# Designing an antibody Fv against ribosomal protein uS7c

The target is uS7c (rps7) from Euglena longa, a protein of the plastid ribosome's small subunit. The site is a largely helical surface with adjoining loops, where leucines lie among charged and polar side chains.

Target sequence: MSTRKLQKRKILPNDSIYNSLLVSQTINKILSKGKKNIARYIFYKSMQNIEKIKNENPLDIFKKAVDNATPSIELRTQKRKKGQISKISIKTKLERRNKIALKFIINSAKKRSEKNIIQKLQGEILDAYNNTGAAVQKKEEIEKSKSPVNNNKKFISKNKKSKNKKQKKRLKRKKNIY

Starting Fv: VH: QITLKESGPTLVKPTQTLTLTCTVSGFSLSSYYVHWIRQPPGKALEWLGVIYYSGSTDYNAAFMSRLTITKDNSKNQVVLTMNNMDPVDTATYYCARDYYDLRGYYFDYWGQGTLVTVSS VL: DIQMTQSPSSLSASVGDRVTITCKASQDISNYVAWYQQKPGKAPKLLIYAASSLQSGVPDRFSGSGYGTDFTFTISSLQPEDIATYFCQQYDNLPWTFGQGTKLEIK

In silico complex, binder last:
Amino acid sequence: MSTRKLQKRKILPNDSIYNSLLVSQTINKILSKGKKNIARYIFYKSMQNIEKIKNENPLDIFKKAVDNATPSIELRTQKRKKGQISKISIKTKLERRNKIALKFIINSAKKRSEKNIIQKLQGEILDAYNNTGAAVQKKEEIEKSKSPVNNNKKFISKNKKSKNKKQKKRLKRKKNIY
Amino acid sequence: QITLKESGPTLVKPTQTLTLTCTVSGFSLSSYYVHWIRQPPGKALEWLGVIYYSGSTDYNAAFMSRLTITKDNSKNQVVLTMNNMDPVDTATYYCARDYYDLRGYYFDYWGQGTLVTVSS
Amino acid sequence: DIQMTQSPSSLSASVGDRVTITCKASQDISNYVAWYQQKPGKAPKLLIYAASSLQSGVPDRFSGSGYGTDFTFTISSLQPEDIATYFCQQYDNLPWTFGQGTKLEIK
């Protein structure tokens, strides 16, 4: 997306190699603020290595990996103390769900046994691309926790004007909303 | 050059199953979502469903019991199957590409559409 | 389902006029609105996304605004080639839903 068309304050520019907002967001999440050059090197080298291993465009591999690690249900909310239980409306936008997937991929990569972070990240991306690995497992755990038969119930106030609760249940049933 | 094209029968009898194929070019089905949307004559567009990068799907609940979307990345094809067609299902059927960049679920490229008539 | 109510259903204006079309959502959808142009016998064409962002290649006489439930689409100076039906679409929650359309005619 061209930054010319967006409000300046909140708009993260696309990355310079793939021209992708997803890539820019990923680079920002790899390391602490202020280490951006190192984070770019780590990500781009991982993608270069993936390209050498696979017979596909590495951006396409990364997009599929992120999608596989993206939960169909978005987190919400909190509750107040005694008295009123209020909840917030949780948006099911792809943008927010992809941020969750990026967190899963990066955090899971850091826990891998490969010798350096570049190999850890490429390994986790390739696993998620194949719909396996720790990031995908975390996504599956979130989706399982929303099942009525799972004993894991979210204490959710009856929708105080929020309809996301019904939508989440329908999403779990094969993302079947209505 | 990005293109989508719907193909399949233009006439279906009531109770029959409709199968439409969307053939895409200029982008990878590994990288973009493809949606099916229909427009009954003189009426608003109706979203039917989407197939994601992974092959998982979401369907409009109003059609979910009759609707299946599948894809074949190697053939650049997305297939809509809709069972138990009824004259009210007469519409122009479109496939459309979801815009990639994280803002999702609006459609930057559409096929030309195919009119499917369900004769009574 | 989120209902998108569009007005007017039809509109007649002269070349050079400012044209305004509105869409009202049945619930808060923040800025997750797109606007499309559909000419007779053709597929819709995306004009505006995120309520106010202009799609690449679309003339700047088209614009959009709004947040929450009330959205406006504007053609600042109507041209002959703008004869079409215009639709809004929400993409905040499934199923994605569309306004019924505004037919725009030129006098």
């Amino acid at each position: 997306m061209s930054t010319r068309k967006l409000q300046k304050r909140k708009i993260l520019p696309n990355d310079s190699i793939y021209n992708s907002l997803l890539v820019s967001q990923t680079i920002n999440k790899i390391l602490s603020k202020g280490k951006k050059n190192i984070a770019r090197y780590i990500f781009y080298k991982s993608m270069q290595n993936i390209e050498k291993i696979k017979n596909e465009n590495p951006l396409d591999i990364f997009k599929k990996a992120v999608d596989n690690a993206t939960p169909s249900i978005e987190l919400r909310t909190q509750k107040r103390k005694k008295g009123q239980i209020s909840k917030i409306s949780i948006k099911t936008k792809l943008e927010r769900r992809n941020k969750i997937a990026l967190k899963f991929i990066i955090n899971s990569a850091k826990k891998r046994s490969e010798k350096n972070i570049i190999q850890k990240l490429q390994g986790e991306i390739l696993d998620a691309y194949n719909n396996t690995g720790a990031a995908v497992q975390k996504k599956e755990e979130i989706e399982k926790s929303k099942s009525p038969v799972n004993n894991n119930k979210k204490f959710i106030s009856k929708n105080k004007k929020s309809k996301n609760k019904k939508q989440k249940k329908r999403l779990k049933r094969k993302k079947n909303i209505y | 050059q990005i293109t989508l094209k719907e193909s399949g029968p233009t006439l279906v009898k009531p109770t029959q199953t409709l199968t439409l194929t969307c053939t895409v070019s200029g982008f990878s089905l590994s990288s973009y979502y493809v949606h099916w949307i229909r427009q009954p004559p003189g009426k608003a567009l109706e979203w039917l469903g989407v197939i994601y990068y992974s092959g998982s799907t979401d369907y409009n609940a109003a059609f979910m019991s009759r609707l299946t979307i599948t894809k074949d990345n190697s053939k650049n094809q997305v297939v809509l199957t809709m069972n138990n067609m009824d004259p009210v299902d007469t519409a122009t059927y479109y496939c459309a590409r979801d815009y990639y960049d994280l803002r999702g679920y609006y459609f930057d490229y559409w096929g030309q559409g195919t009119l499917v008539t369900v004769s009574s | 389902d989120i209902q998108m109510t569009q007005s007017p259903s039809s509109l007649s204006a002269s070349v050079g006029d400012r044209v305004t079309i509105t869409c009202k959502a049945s619930q808060d959808i923040s800025n997750y609105v797109a606007w499309y142009q559909q000419k007779p016998g053709k597929a819709p064409k995306l004009l505006i996304y995120a309520a106010s962002s202009l799609q690449s290649g679309v003339p700047d006489r088209f614009s959009g605004s709004g947040y929450g439930t009330d959205f406006t689409f504007t053609i600042s100076s109507l041209q002959p080639e703008d004869i079409a039906t215009y639709f809004c679409q929400q993409y905040d929650n499934l199923p994605w839903t569309f306004g019924q359309g505004t037919k725009l005619e030129i006098k």

Numbering runs sequentially along each chain, without an antibody numbering scheme. All structures and binding outcomes here are computed estimates, and none has been measured. The starting Fv has no reliable modelled pose, and each design modifies the best design so far.

## 1. Heavy-chain Y99→G + light-chain W96→Y

Basically, heavy-chain Y99→G + light-chain W96→Y leaves predicted binding as poor as at the start. Removing a CDR-H3 ring and shrinking one in CDR-L3 yields no dependable pose, so neither change is kept.

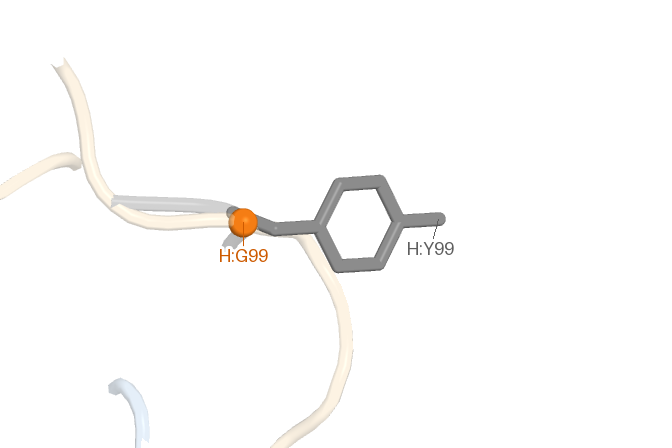
Heavy-chain Y99→G, with the old binder overlaid on the new pose, the old side chain gray and the new residue orange; target residues, elsewhere blue, are too distant to draw. Dashes in these pictures mark polar contacts in a single prediction; the text follows the consensus of the predictions, so the two can differ.

## 2. Heavy-chain D98→G + light-chain W96→Y

The heavy-chain D98→G + light-chain W96→Y variant is predicted to associate as poorly as the starting Fv. This time CDR-H3 loses an acid near its base, but there are still no trustworthy contacts to interpret. The starting sequence stays.

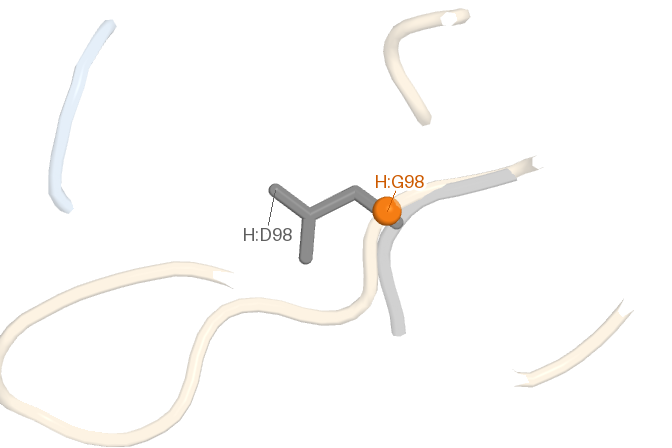
Heavy-chain D98→G, with the old binder overlaid on the new pose and no target residue nearby.

## 3. Heavy-chain R103→Y + light-chain W96→Y

Predicted affinity following heavy-chain R103→Y + light-chain W96→Y turns out unchanged. With an aromatic ring replacing a positive charge in CDR-H3, the Fv's placement remains uncertain, and the pair is dropped.

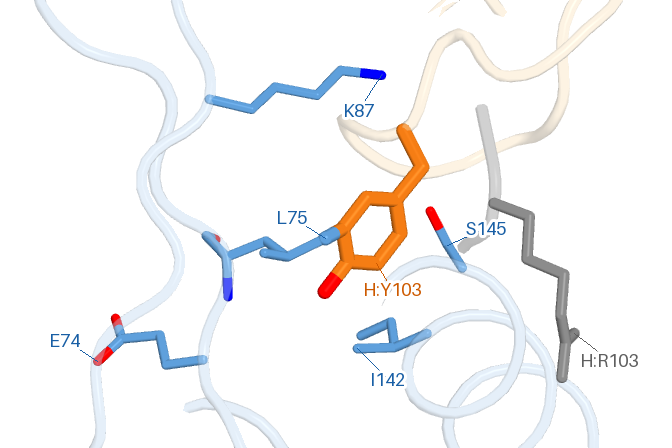
Heavy-chain R103→Y near target E74, L75 and K87, with the old binder overlaid on the new pose.

## 4. Heavy-chain Y106→G + Y109→V

Heavy-chain Y106→G + Y109→V pushes predicted binding sharply upward, making this the best design so far. A credible pose appears, yet neither new CDR-H3 residue holds a contact with the target. Removing two bulky rings may let the loop adopt a shape that fits the site. That is an inference, and the two changes cannot be credited separately.

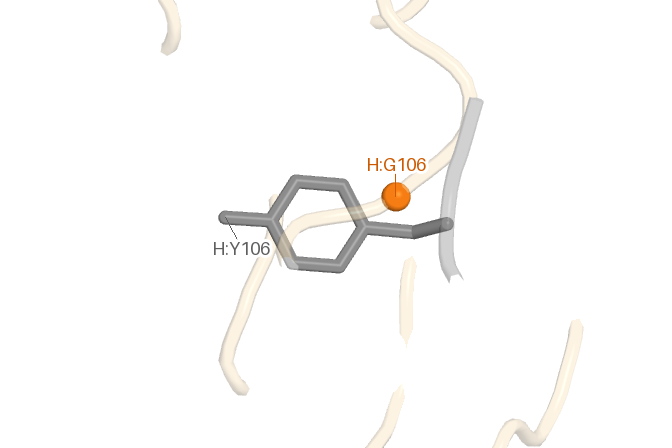
Heavy-chain Y106→G, with the old binder overlaid on the new pose and no target residue in range.

## 5. Heavy-chain L102→F

The heavy-chain L102→F variant is expected to associate about as readily as the best design so far. This CDR-H3 leucine rests against target L21, L22, Q25, E95 and K99, and phenylalanine reaches N98 as well.

Elsewhere, heavy-chain S56 gains hydrogen bonds to the backbone of target N176 and I177, while heavy-chain Y52 and D101 and light-chain D92 lose packing. Gains and losses may cancel, and design 4 stays.

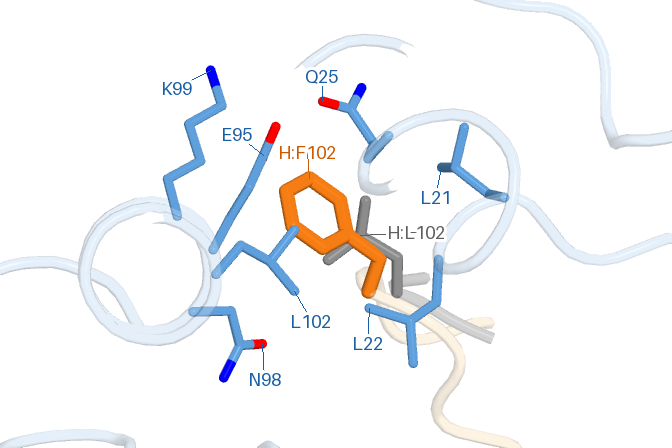
Heavy-chain L102→F among target L21, L22, Q25, E95, N98 and K99.

## 6. Heavy-chain Y100→M + L102→Q

Computed affinity following heavy-chain Y100→M + L102→Q is far lower. Previously, heavy-chain Y100 lay against target L94 and hydrogen-bonded through its backbone to target K63, while heavy-chain L102 covered target L21 and L22. Now no reliable pose remains.

Losing a ring and putting a polar amide beside leucines could each disrupt the packing, but their effects are not separated here. Both changes are discarded.

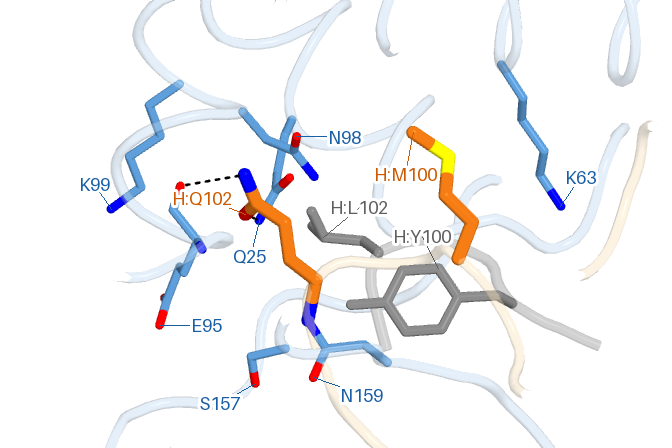
Heavy-chain Y100→M + L102→Q with target Q25, K63, E95, N98 and K99.

## 7. Heavy-chain G55→D + L102→F

Basically, heavy-chain G55→D + L102→F nudges predicted binding slightly upward, and both changes carry forward. Phenylalanine again adds target N98 to the leucine's contacts. Position 55, in CDR-H2, makes no lasting contact as either residue.

Since L102→F alone is neutral, the aspartate seems to contribute, perhaps through long-range attraction to this lysine-rich target or by restraining its loop.

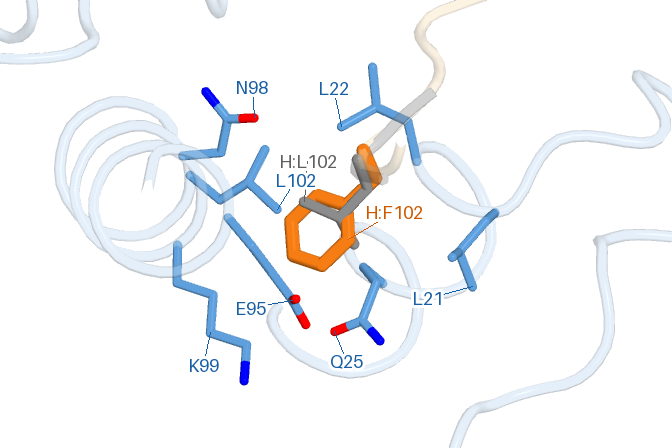
Heavy-chain L102→F beside target L21, L22, Q25, E95, N98 and K99.

## 8. Light-chain W96→Y

The light-chain W96→Y variant is predicted to associate about as readily as the best design so far. Neither ring at this CDR-L3 position consistently touches the target. New packing appears elsewhere, including heavy-chain F102 against target L102, but brings no clear benefit, so design 7 stays.

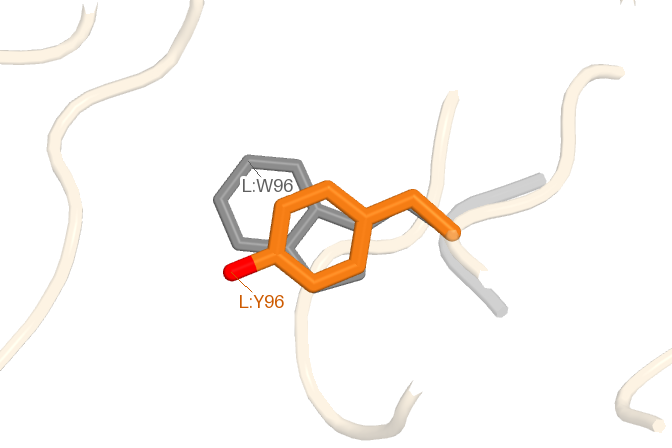
Light-chain W96→Y, with no target residue close enough to show.

## 9. Light-chain A50→K + W96→Y

Modelled affinity following light-chain A50→K + W96→Y is essentially unchanged. Neither position 50, in CDR-L2, nor position 96 engages the target before or after. The pose shifts, with heavy-chain S30 gaining a hydrogen bond to target D60 and heavy-chain Y99 losing one to target K63. These and other exchanges appear to balance, and the pair is not kept.

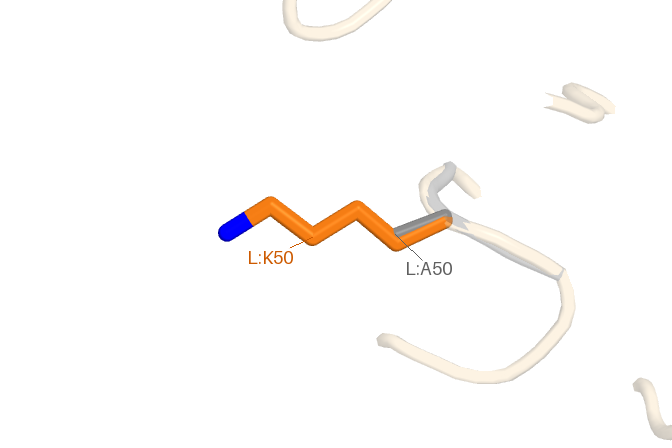
Light-chain A50→K, with the old binder overlaid on the new pose and no target residue nearby.

## 10. Heavy-chain S56→N

Heavy-chain S56→N moves predicted binding basically nowhere. In CDR-H2, the serine has no stable partner, whereas the longer asparagine hydrogen-bonds to the backbone of target D67. However, the pose moves, and heavy-chain S54 loses packing against target D67 and N68, while heavy-chain Y99 loses its bond to target K63. The new bond may only repay those losses, and serine stays.

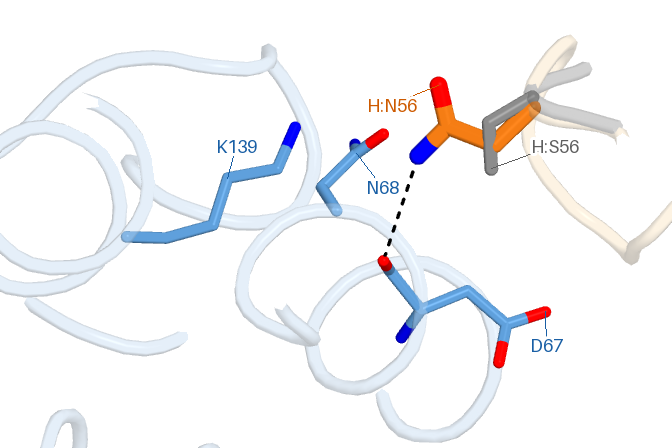
Heavy-chain S56→N near target D67, N68 and K139, with the old binder overlaid on the new pose.

## 11. Heavy-chain S56→N + F107→M

The heavy-chain S56→N + F107→M variant is expected to associate about as readily as the best design so far. Asparagine again reaches the backbone of target D67, in a shifted pose that loses the same heavy-chain S54 packing. Neither residue at CDR-H3 position 107 makes a persistent contact. Design 7 remains the base.

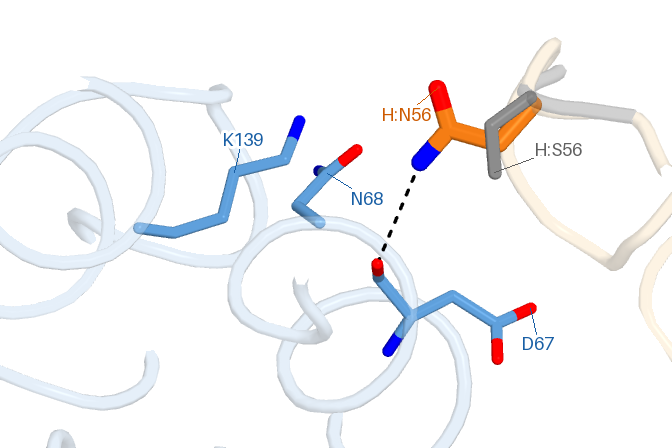
Heavy-chain S56→N with target D67, N68 and K139, the old binder superimposed on the new pose.

## 12. Light-chain L94→F + W96→Y

Predicted affinity following light-chain L94→F + W96→Y turns out slightly higher, and both changes are kept. The CDR-L3 leucine only grazes target R97, whereas phenylalanine, in a shifted pose, settles against target L94. Light-chain position 96 still has no regular contact.

Because W96→Y alone is neutral, the aromatic ring meeting a hydrophobic leucine is the likelier source of the gain, though the changes could cooperate.

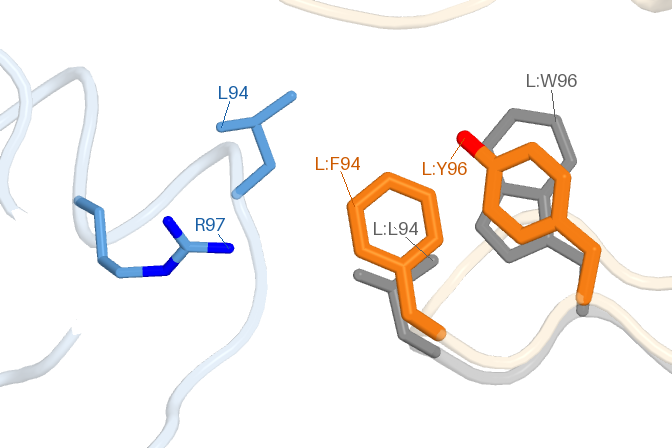
Light-chain L94→F + W96→Y with target L94 and R97.

## 13. Heavy-chain D55→G + F107→M + light-chain A50→Y

Heavy-chain D55→G + F107→M + light-chain A50→Y pushes predicted binding downward. None of these positions holds the target before or after, so the effect is probably indirect. Light-chain D92 gains a salt bridge to target R9, but heavy-chain S30 and S54 lose packing against target D60 and N68, respectively. Design 12 stays.

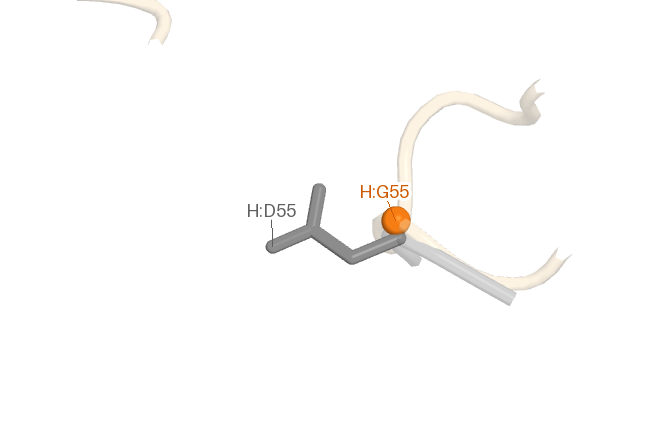
Heavy-chain D55→G, with no target residue within drawing distance.

## 14. Heavy-chain D55→G + F107→M

The heavy-chain D55→G + F107→M variant is predicted to associate slightly less readily than the best design so far, and is dropped. Both positions still lack stable contacts. The pose shifts and even adds interactions, including heavy-chain Y33 against target L94, so contacts do not explain the decline.

A cost from losing the aspartate would fit design 7, although F107→M is never tested alone. The larger drop in design 13 suggests that light-chain A50→Y adds a penalty there.

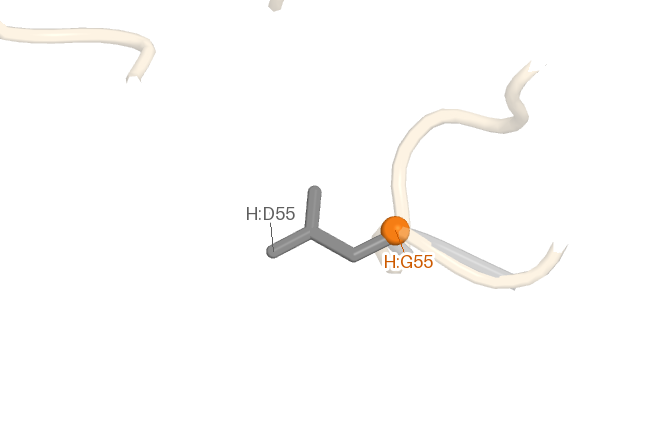
Heavy-chain D55→G, with the old binder overlaid on the new pose and no target residue in range.

## 15. Heavy-chain S30→T + D55→G + F107→M

Computed affinity following heavy-chain S30→T + D55→G + F107→M is lower, and the changes are discarded. In CDR-H1, serine sits against target D60, which threonine only brushes. The other two positions remain without firm contacts. The pose moves, and heavy-chain D58 loses its salt bridge to target K91. Comparison with design 14 suggests that the branched threonine fits less well here.

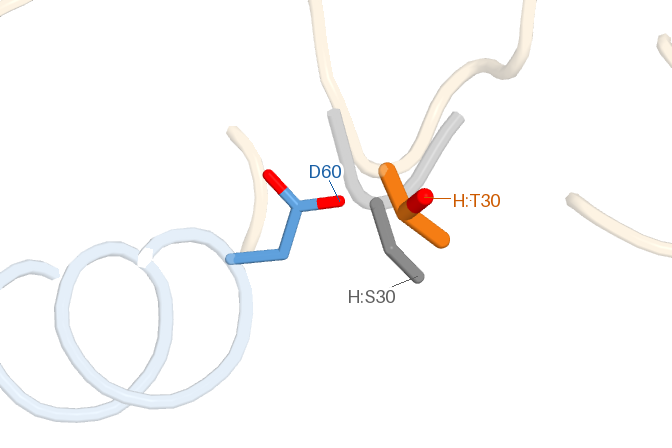
Heavy-chain S30→T beside target D60.

## What this target wants from a binder

The best overall is design 12, predicted to bind far better than the start, with a confidently modelled interface. It carries heavy-chain G55→D + L102→F + Y106→G + Y109→V and light-chain L94→F + W96→Y.

Final Fv: VH: QITLKESGPTLVKPTQTLTLTCTVSGFSLSSYYVHWIRQPPGKALEWLGVIYYSDSTDYNAAFMSRLTITKDNSKNQVVLTMNNMDPVDTATYYCARDYYDFRGYGFDVWGQGTLVTVSS VL: DIQMTQSPSSLSASVGDRVTITCKASQDISNYVAWYQQKPGKAPKLLIYAASSLQSGVPDRFSGSGYGTDFTFTISSLQPEDIATYFCQQYDNFPYTFGQGTKLEIK

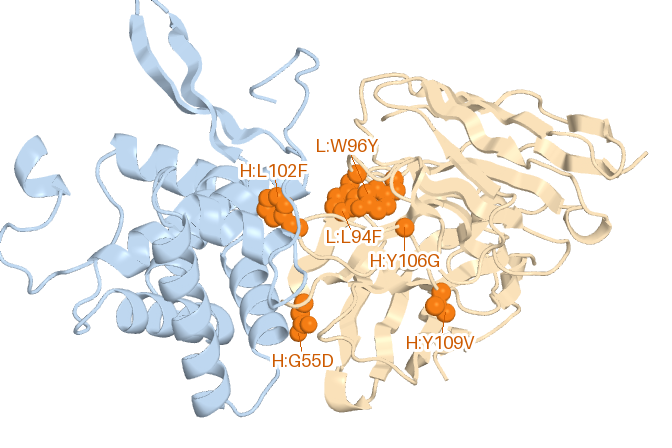
The final complex, with the target pale blue, the binder pale orange and side chains that differ from the start as orange spheres.

The predictions favor a hydrophobic center. Phenylalanine or leucine at heavy-chain 102 covers target L21 and L22, while aromatic heavy-chain Y52 and Y100 and light-chain F94 gather around target L94.

Polar partners surround that center. Heavy-chain D101 hydrogen-bonds to target S20 and the backbone of L21 and L22, and heavy-chain S31, Y33 and Y99 bond to target D60, D67 and K63, respectively. Acids meet the basic residues, pairing heavy-chain D58 with target K91 and R97, and light-chain D92 with target K93.

Away from direct contact, the predictions favor the smaller heavy-chain G106 and V109 as a pair and, more tentatively, aspartate at heavy-chain 55. They argue against heavy-chain Y100→M + L102→Q and, in the combinations tried, heavy-chain T30 and light-chain Y50. They show no advantage for an extra hydrogen bond that comes with the loss of existing contacts.